# Shaping a minibinder for a DUF2383 domain-containing protein

Our target is a DUF2383 domain-containing protein from Desulfovibrionaceae.

Target sequence: MMANVQTARDVIEQTKAFHKRLGSFYKELSDTVEKERVKLLLDYMSRHHDRLAAIMDEYGEGLSERVLKTWFMYVHKECDLSPFFSAKLGPDMTTNEVMKVAIDLDKCLLETYEAMIQNDIPDDVSEVFQGLLDMEKRENIKLAKSALRIETL

Starting binder: GPLSLEALLKGFPFLGFPPLVSVNITLNEKDGKPTFTADAKGQEKYPDAAKKLSKEANDLLKEANKDNSEETIAKAFDKVLQKLVDTEKKLEQ

A model of the two together, with the target as the first chain:
């Protein structure tokens, strides 16, 4: 069990970096899969996370130095990685397999955002993570609707 | 190289992060002097632990508020961190 000490600036920069990396991950997976409709979903997901990274950049610029220098101390708890040991990322992935990967990746991310909102952090920082949480939940609904339409064809 | 969800997630160890309790520390100004204050939060079933940790953390910060040297601040933060770790372990039992 590892303890972490981070500033709000560190958390914002790490969250931005993770969304950039996730965008790249979905783009690389899109280049791998064969089915055109699955590629379109992955490309959408890639652009979604690139957009969230850009929003984090914007929000960080809007915060005061006092807010950015707030220290957060917490005991680090890793996501359960066991679902990912058997994940198969290959050319023949289906829409449902892509959705499961996306949901599993989001689970840890949403838990992180919820923890940031629930802590007694500055309201400005909490609002950033509430915004990200709301946007990600809306996009998950849109993605699920798109995947359902693809499955019915 | 081959894509791996495990490798992706291991590159970002901050994920997976609903602690039972946490502490934030802010630097404010009081009477023209830099003053550190702590506030602890916890999951809703541990409100007494969060209150106790807040009080303990602020007590531990008193030395950093008297002496703002980097060494004194680092020692105070380490003590708060150790108290947080002890509290988290106790709640997990």

All structures and binding outcomes here are computed rather than measured, and may be mistaken.

## The third helix and the strands

We begin with L84D and K89I in the binder's third helix. Leu84 rests on target Met73 and Tyr74, while Lys89 grazes target Met1. If the binder takes on both replacements, its engagement will likely be preserved. The pose changes, however: Asp84 forms a salt bridge with target Lys145, and Ile89 meets target Arg138, so we learn little about the original site. The starting design remains our baseline, which changes only when a design beats it.

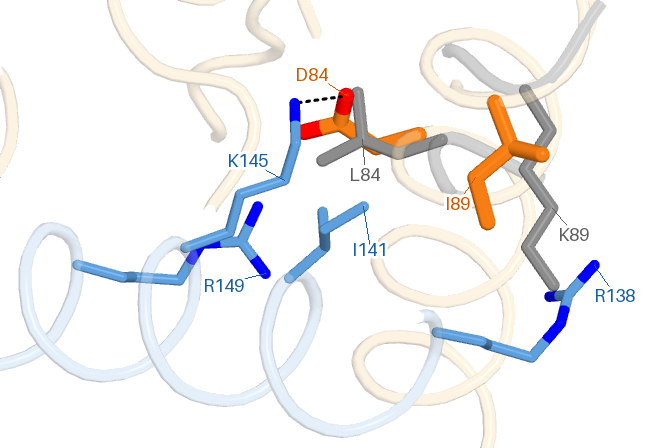
L84D and K89I near target Arg138 and Lys145, with the old binder laid onto the new pose, old side chains gray, new ones orange and target residues blue. In every panel, a dashed line is a polar contact in that particular model; a bond that most other predictions lack is treated as absent in the text.

Next come I25Y and K41H. Ile25, on the binder's first strand, pairs backbones with target Trp71 and leans on it and Met73. Lys41, on the second strand, touches target Asn119 and Asp120. The predicted verdict is an impaired binder. No reliable pose emerges, and we cannot separate the two effects.

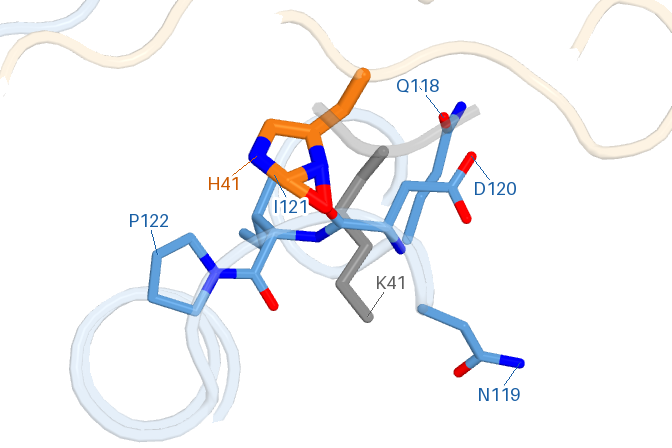
K41H beside target Asn119 and Asp120.

Now take K41F alone, at that same contact with target Asn119 and Asp120. According to the prediction, the binder holds the target no better or worse. The ring also reaches target Gln118 and Ile121, but binder Ser22 and Asn24 lose hydrogen bonds, perhaps cancelling the gain.

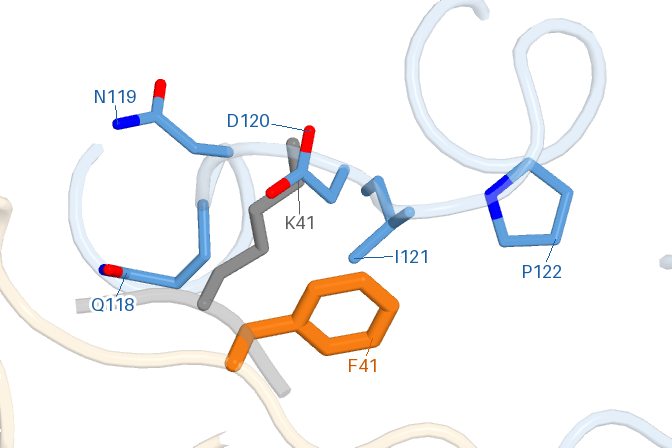
K41F with target Gln118 through Pro122.

V80I enlarges a third-helix residue that sits against target Met73. Modeling suggests the binder retains its affinity. Ile80 still meets only that methionine, so the extra carbon seems to add little.

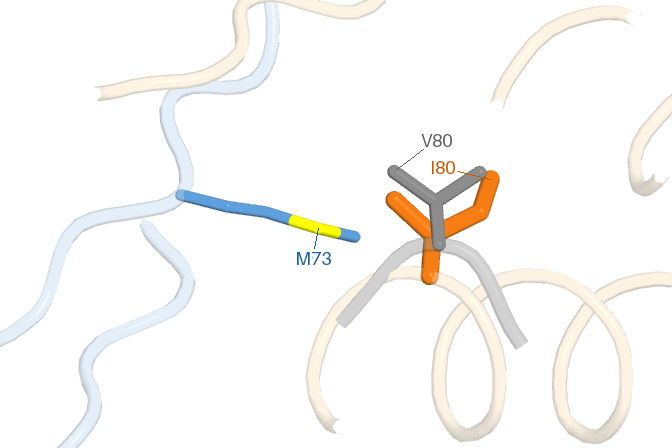
V80I next to target Met73.

I25L moves a side-chain branch where the binder's first strand lies on target Trp71 and Met73. Against the baseline, it likely loses on binding. We have no trustworthy pose, but isoleucine branches near the backbone, a shape that suits strands and that both leucine and tyrosine lack.

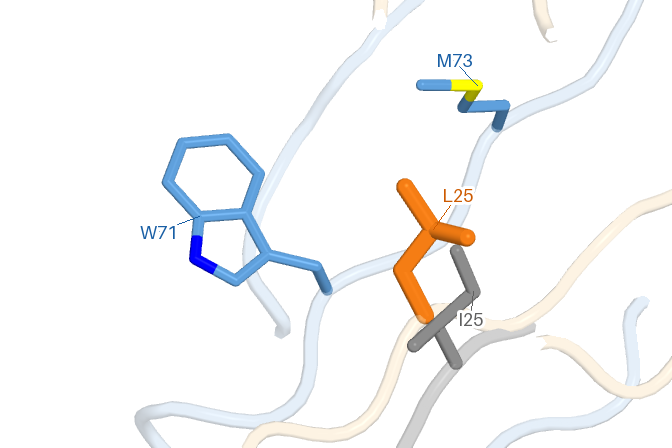
I25L beside target Trp71 and Met73.

On the same strand, V23T swaps a methyl for a hydroxyl at a residue whose backbone hydrogen-bonds to that of target Met73. With this replacement, engagement will likely be impaired. The binder's placement becomes uncertain. Since threonine keeps valine's shape, polarity is the plausible cost.

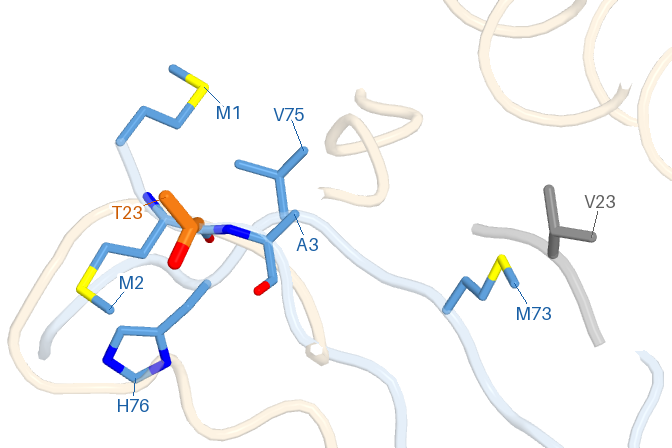
V23T laid onto the baseline pose, near target Met73, Val75 and His76.

## The loop and its flanking helix and strand

F14D changes the loop after the binder's first helix, where Phe14 nestles among target Gln14, Thr15, Phe18 and Thr112. The computed verdict is a weaker binder. No dependable pose results, but a small, charged side chain presumably cannot supply the ring's packing against these helices.

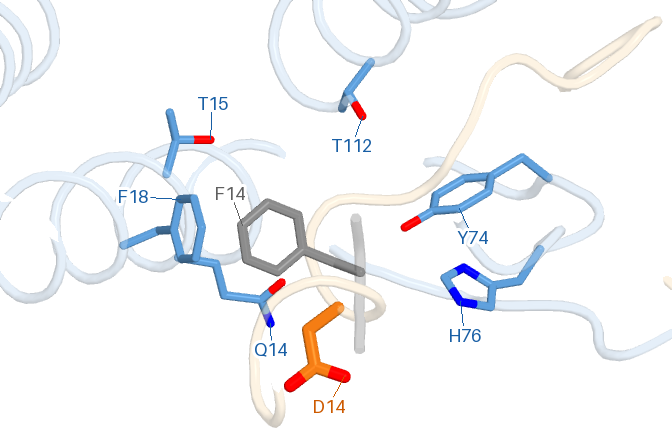
F14D among target Gln14, Thr15, Phe18 and Thr112.

V23E returns us to the binder valine paired with target Met73. The prediction is that it makes the binder worse at holding the target. The pose is again unresolved, though threonine and glutamate together suggest this position prefers a nonpolar side chain.

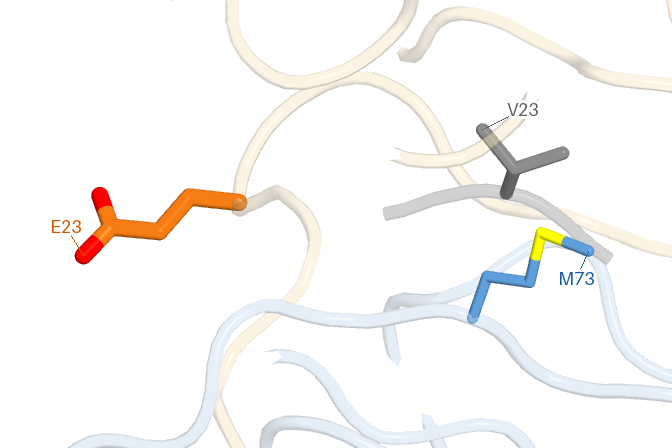
V23E laid onto the baseline pose, beside target Met73.

In the loop, P18K replaces a proline that only skims target Lys77, Glu111 and Ala115. Modeling suggests a large gain in affinity. Lys18 forms a salt bridge with target Glu111, while packing shifts around the binder's first helix. Charge pairing probably helps, and removing proline may also free the loop to settle. We carry P18K forward.

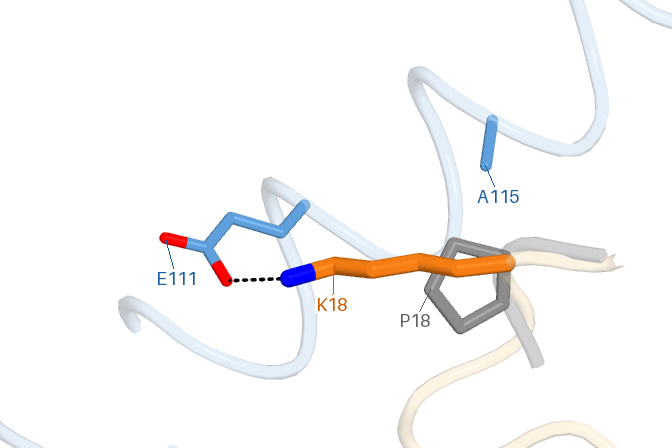
P18K near target Glu111 and Ala115.

E6Q removes a charge from the first helix, where Glu6 lies against target Phe85. Against the new baseline, it likely ties on binding. Gln6 keeps that contact, suggesting the charge matters little.

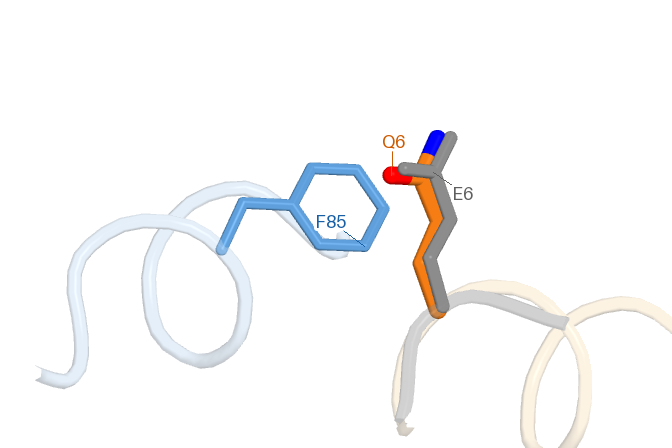
E6Q beside target Phe85.

## The methionine patch and the loop

F77L and V80L come together in the third helix. Binder Phe77 covers target Trp71 and Met73, and Val80 touches the same methionine. If the binder takes on both, engagement will likely be severely impaired. Leu80 keeps its contact, but Leu77 loses the tryptophan and scarcely reaches the methionine. Lost aromatic packing is a reasonable suspect, although neither replacement is tested alone.

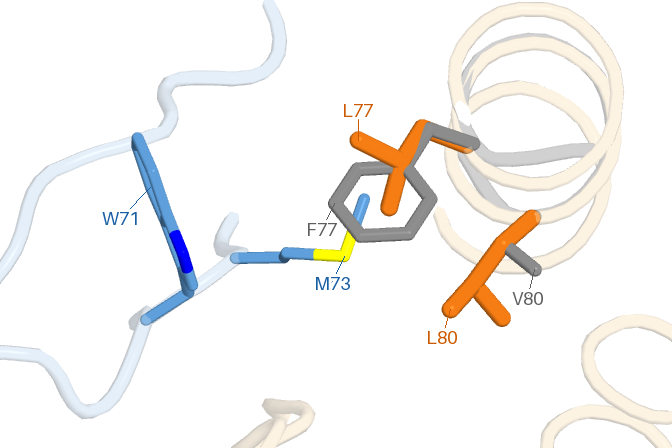
F77L and V80L against target Trp71 and Met73.

Now consider F17K with L81A. In the binder's loop, Phe17 contacts target Tyr74, Ala115, Met116 and Asn119. In its third helix, Leu81 contacts target Ala3, Val5 and Met73. The predicted verdict is an improved binder. Lys17 makes a backbone hydrogen bond with target Lys77 and rests on target Cys79, while Ala81 makes only glancing contact. A repositioned loop, reduced crowding at the helix, or both could be responsible. Both replacements join the baseline.

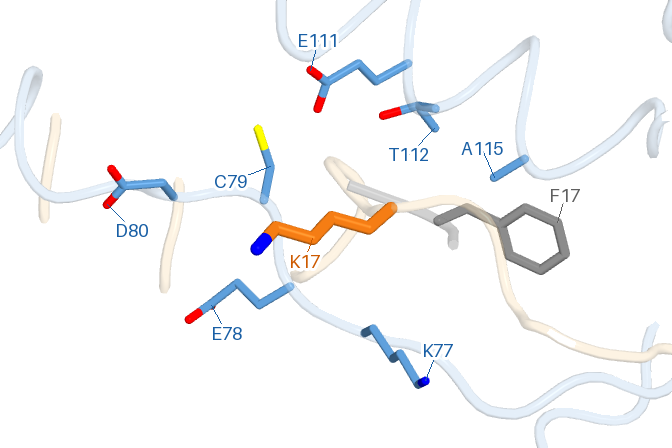
F17K near target Lys77, Cys79 and Glu111.

L84V shortens the third-helix side chain lying on target Met73 and Tyr74. According to the prediction, the binder becomes better at holding the target. Val84 keeps both partners, and binder Leu27 actually loses a backbone bond to target Lys69, so the contacts do not explain the gain. We keep L84V too.

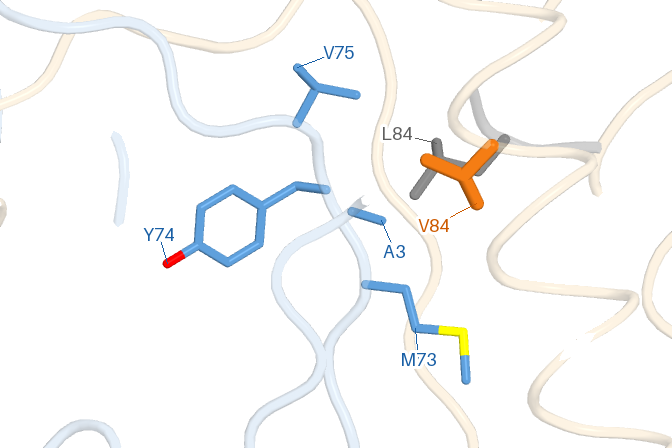
L84V beside target Met73 and Tyr74.

## Around the edges of the interface

D39S alters the binder's second strand, where Asp39 has no consistent target contact in this baseline. Modeling suggests the binder loses affinity. Ser39 gains a hydrogen bond to target Asp120, but binder Leu15 loses its backbone bond to target Cys79, possibly a poor trade.

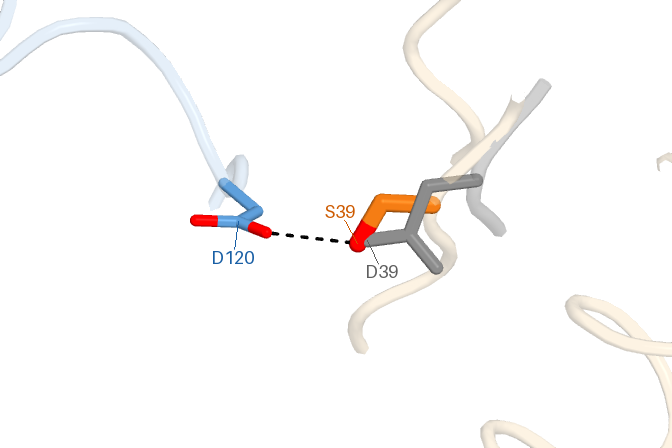
D39S next to target Asp120.

A81I adds bulk to the third helix, where Ala81 just brushes target Ala3, Val5 and Met73. Against the baseline, it likely loses heavily on binding. Ile81 packs against all three, yet the binder's first helix loses contacts with target Phe18, Phe85 and Leu105. The branched side chain may nudge the whole binder out of its fit.

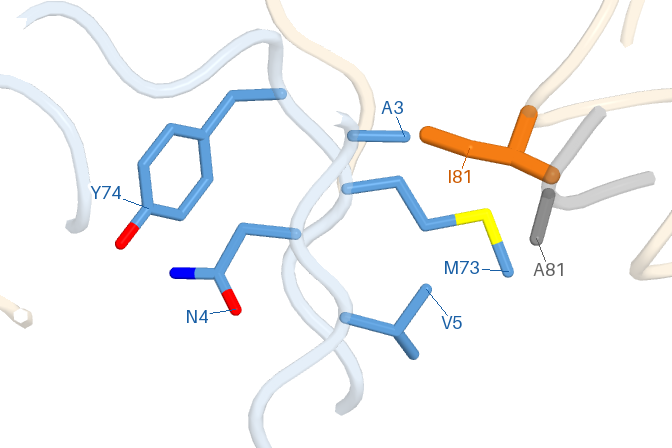
A81I among target Ala3, Val5 and Met73.

L3W comes paired with G16N. Near the binder's amino terminus, Leu3 touches target Phe25, Glu28 and Leu29. In the loop, the Gly16 backbone hydrogen-bonds to target Thr112. With both replacements, engagement will likely be impaired. Trp3 trades target Glu28 for Leu89, and Asn16 adds hydrogen bonds to target His76 and Lys77, but binder Leu9 comes away from target Phe18. Either larger residue might disturb the surrounding fit, and neither is kept.

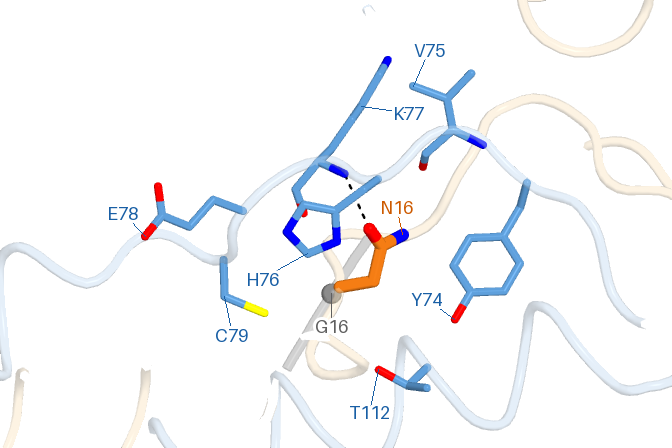
G16N near target Tyr74, His76, Lys77 and Thr112.

## What this target wants from a binder

The best design carries F17K, P18K, L81A and L84V, and is predicted to bind far better than the start.

Its sequence: GPLSLEALLKGFPFLGKKPLVSVNITLNEKDGKPTFTADAKGQEKYPDAAKKLSKEANDLLKEANKDNSEETIAKAFDKVAQKVVDTEKKLEQ

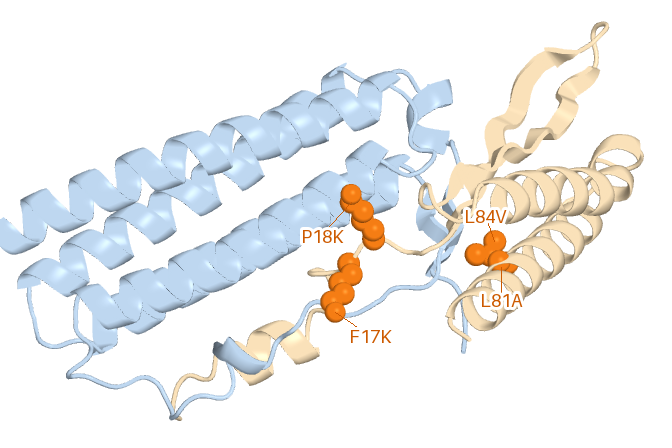
The whole final complex, with the target pale blue, the binder pale orange and side chains that differ from the start as orange spheres.

The predictions favor nonpolar cover for the target's helices, with binder Leu5, Leu8, Leu9, Phe12, Phe14 and Leu15 gathered around target Phe18 and Phe25. In the binder's loop, they favor Gly16 followed by two lysines, although only Lys18 is tested alone. In the final model it rests on target Glu114 and Ala115 without its earlier salt bridge, so its value may go beyond charge pairing.

Along the target's Trp71 to Tyr74 strand, they favor nonpolar, beta-branched residues at binder positions 23 and 25 for backbone pairing. In the binder's third helix, the preferred combination is an aromatic ring at 77, valine or isoleucine at 80, a small alanine at 81 and a compact valine at 84.

They disfavor aspartate at binder position 14, polar residues at 23, leucine at 25, serine at 39 and isoleucine at 81. They also give little reward for local contacts gained at the expense of others, so we should judge each replacement by what happens across the whole interface.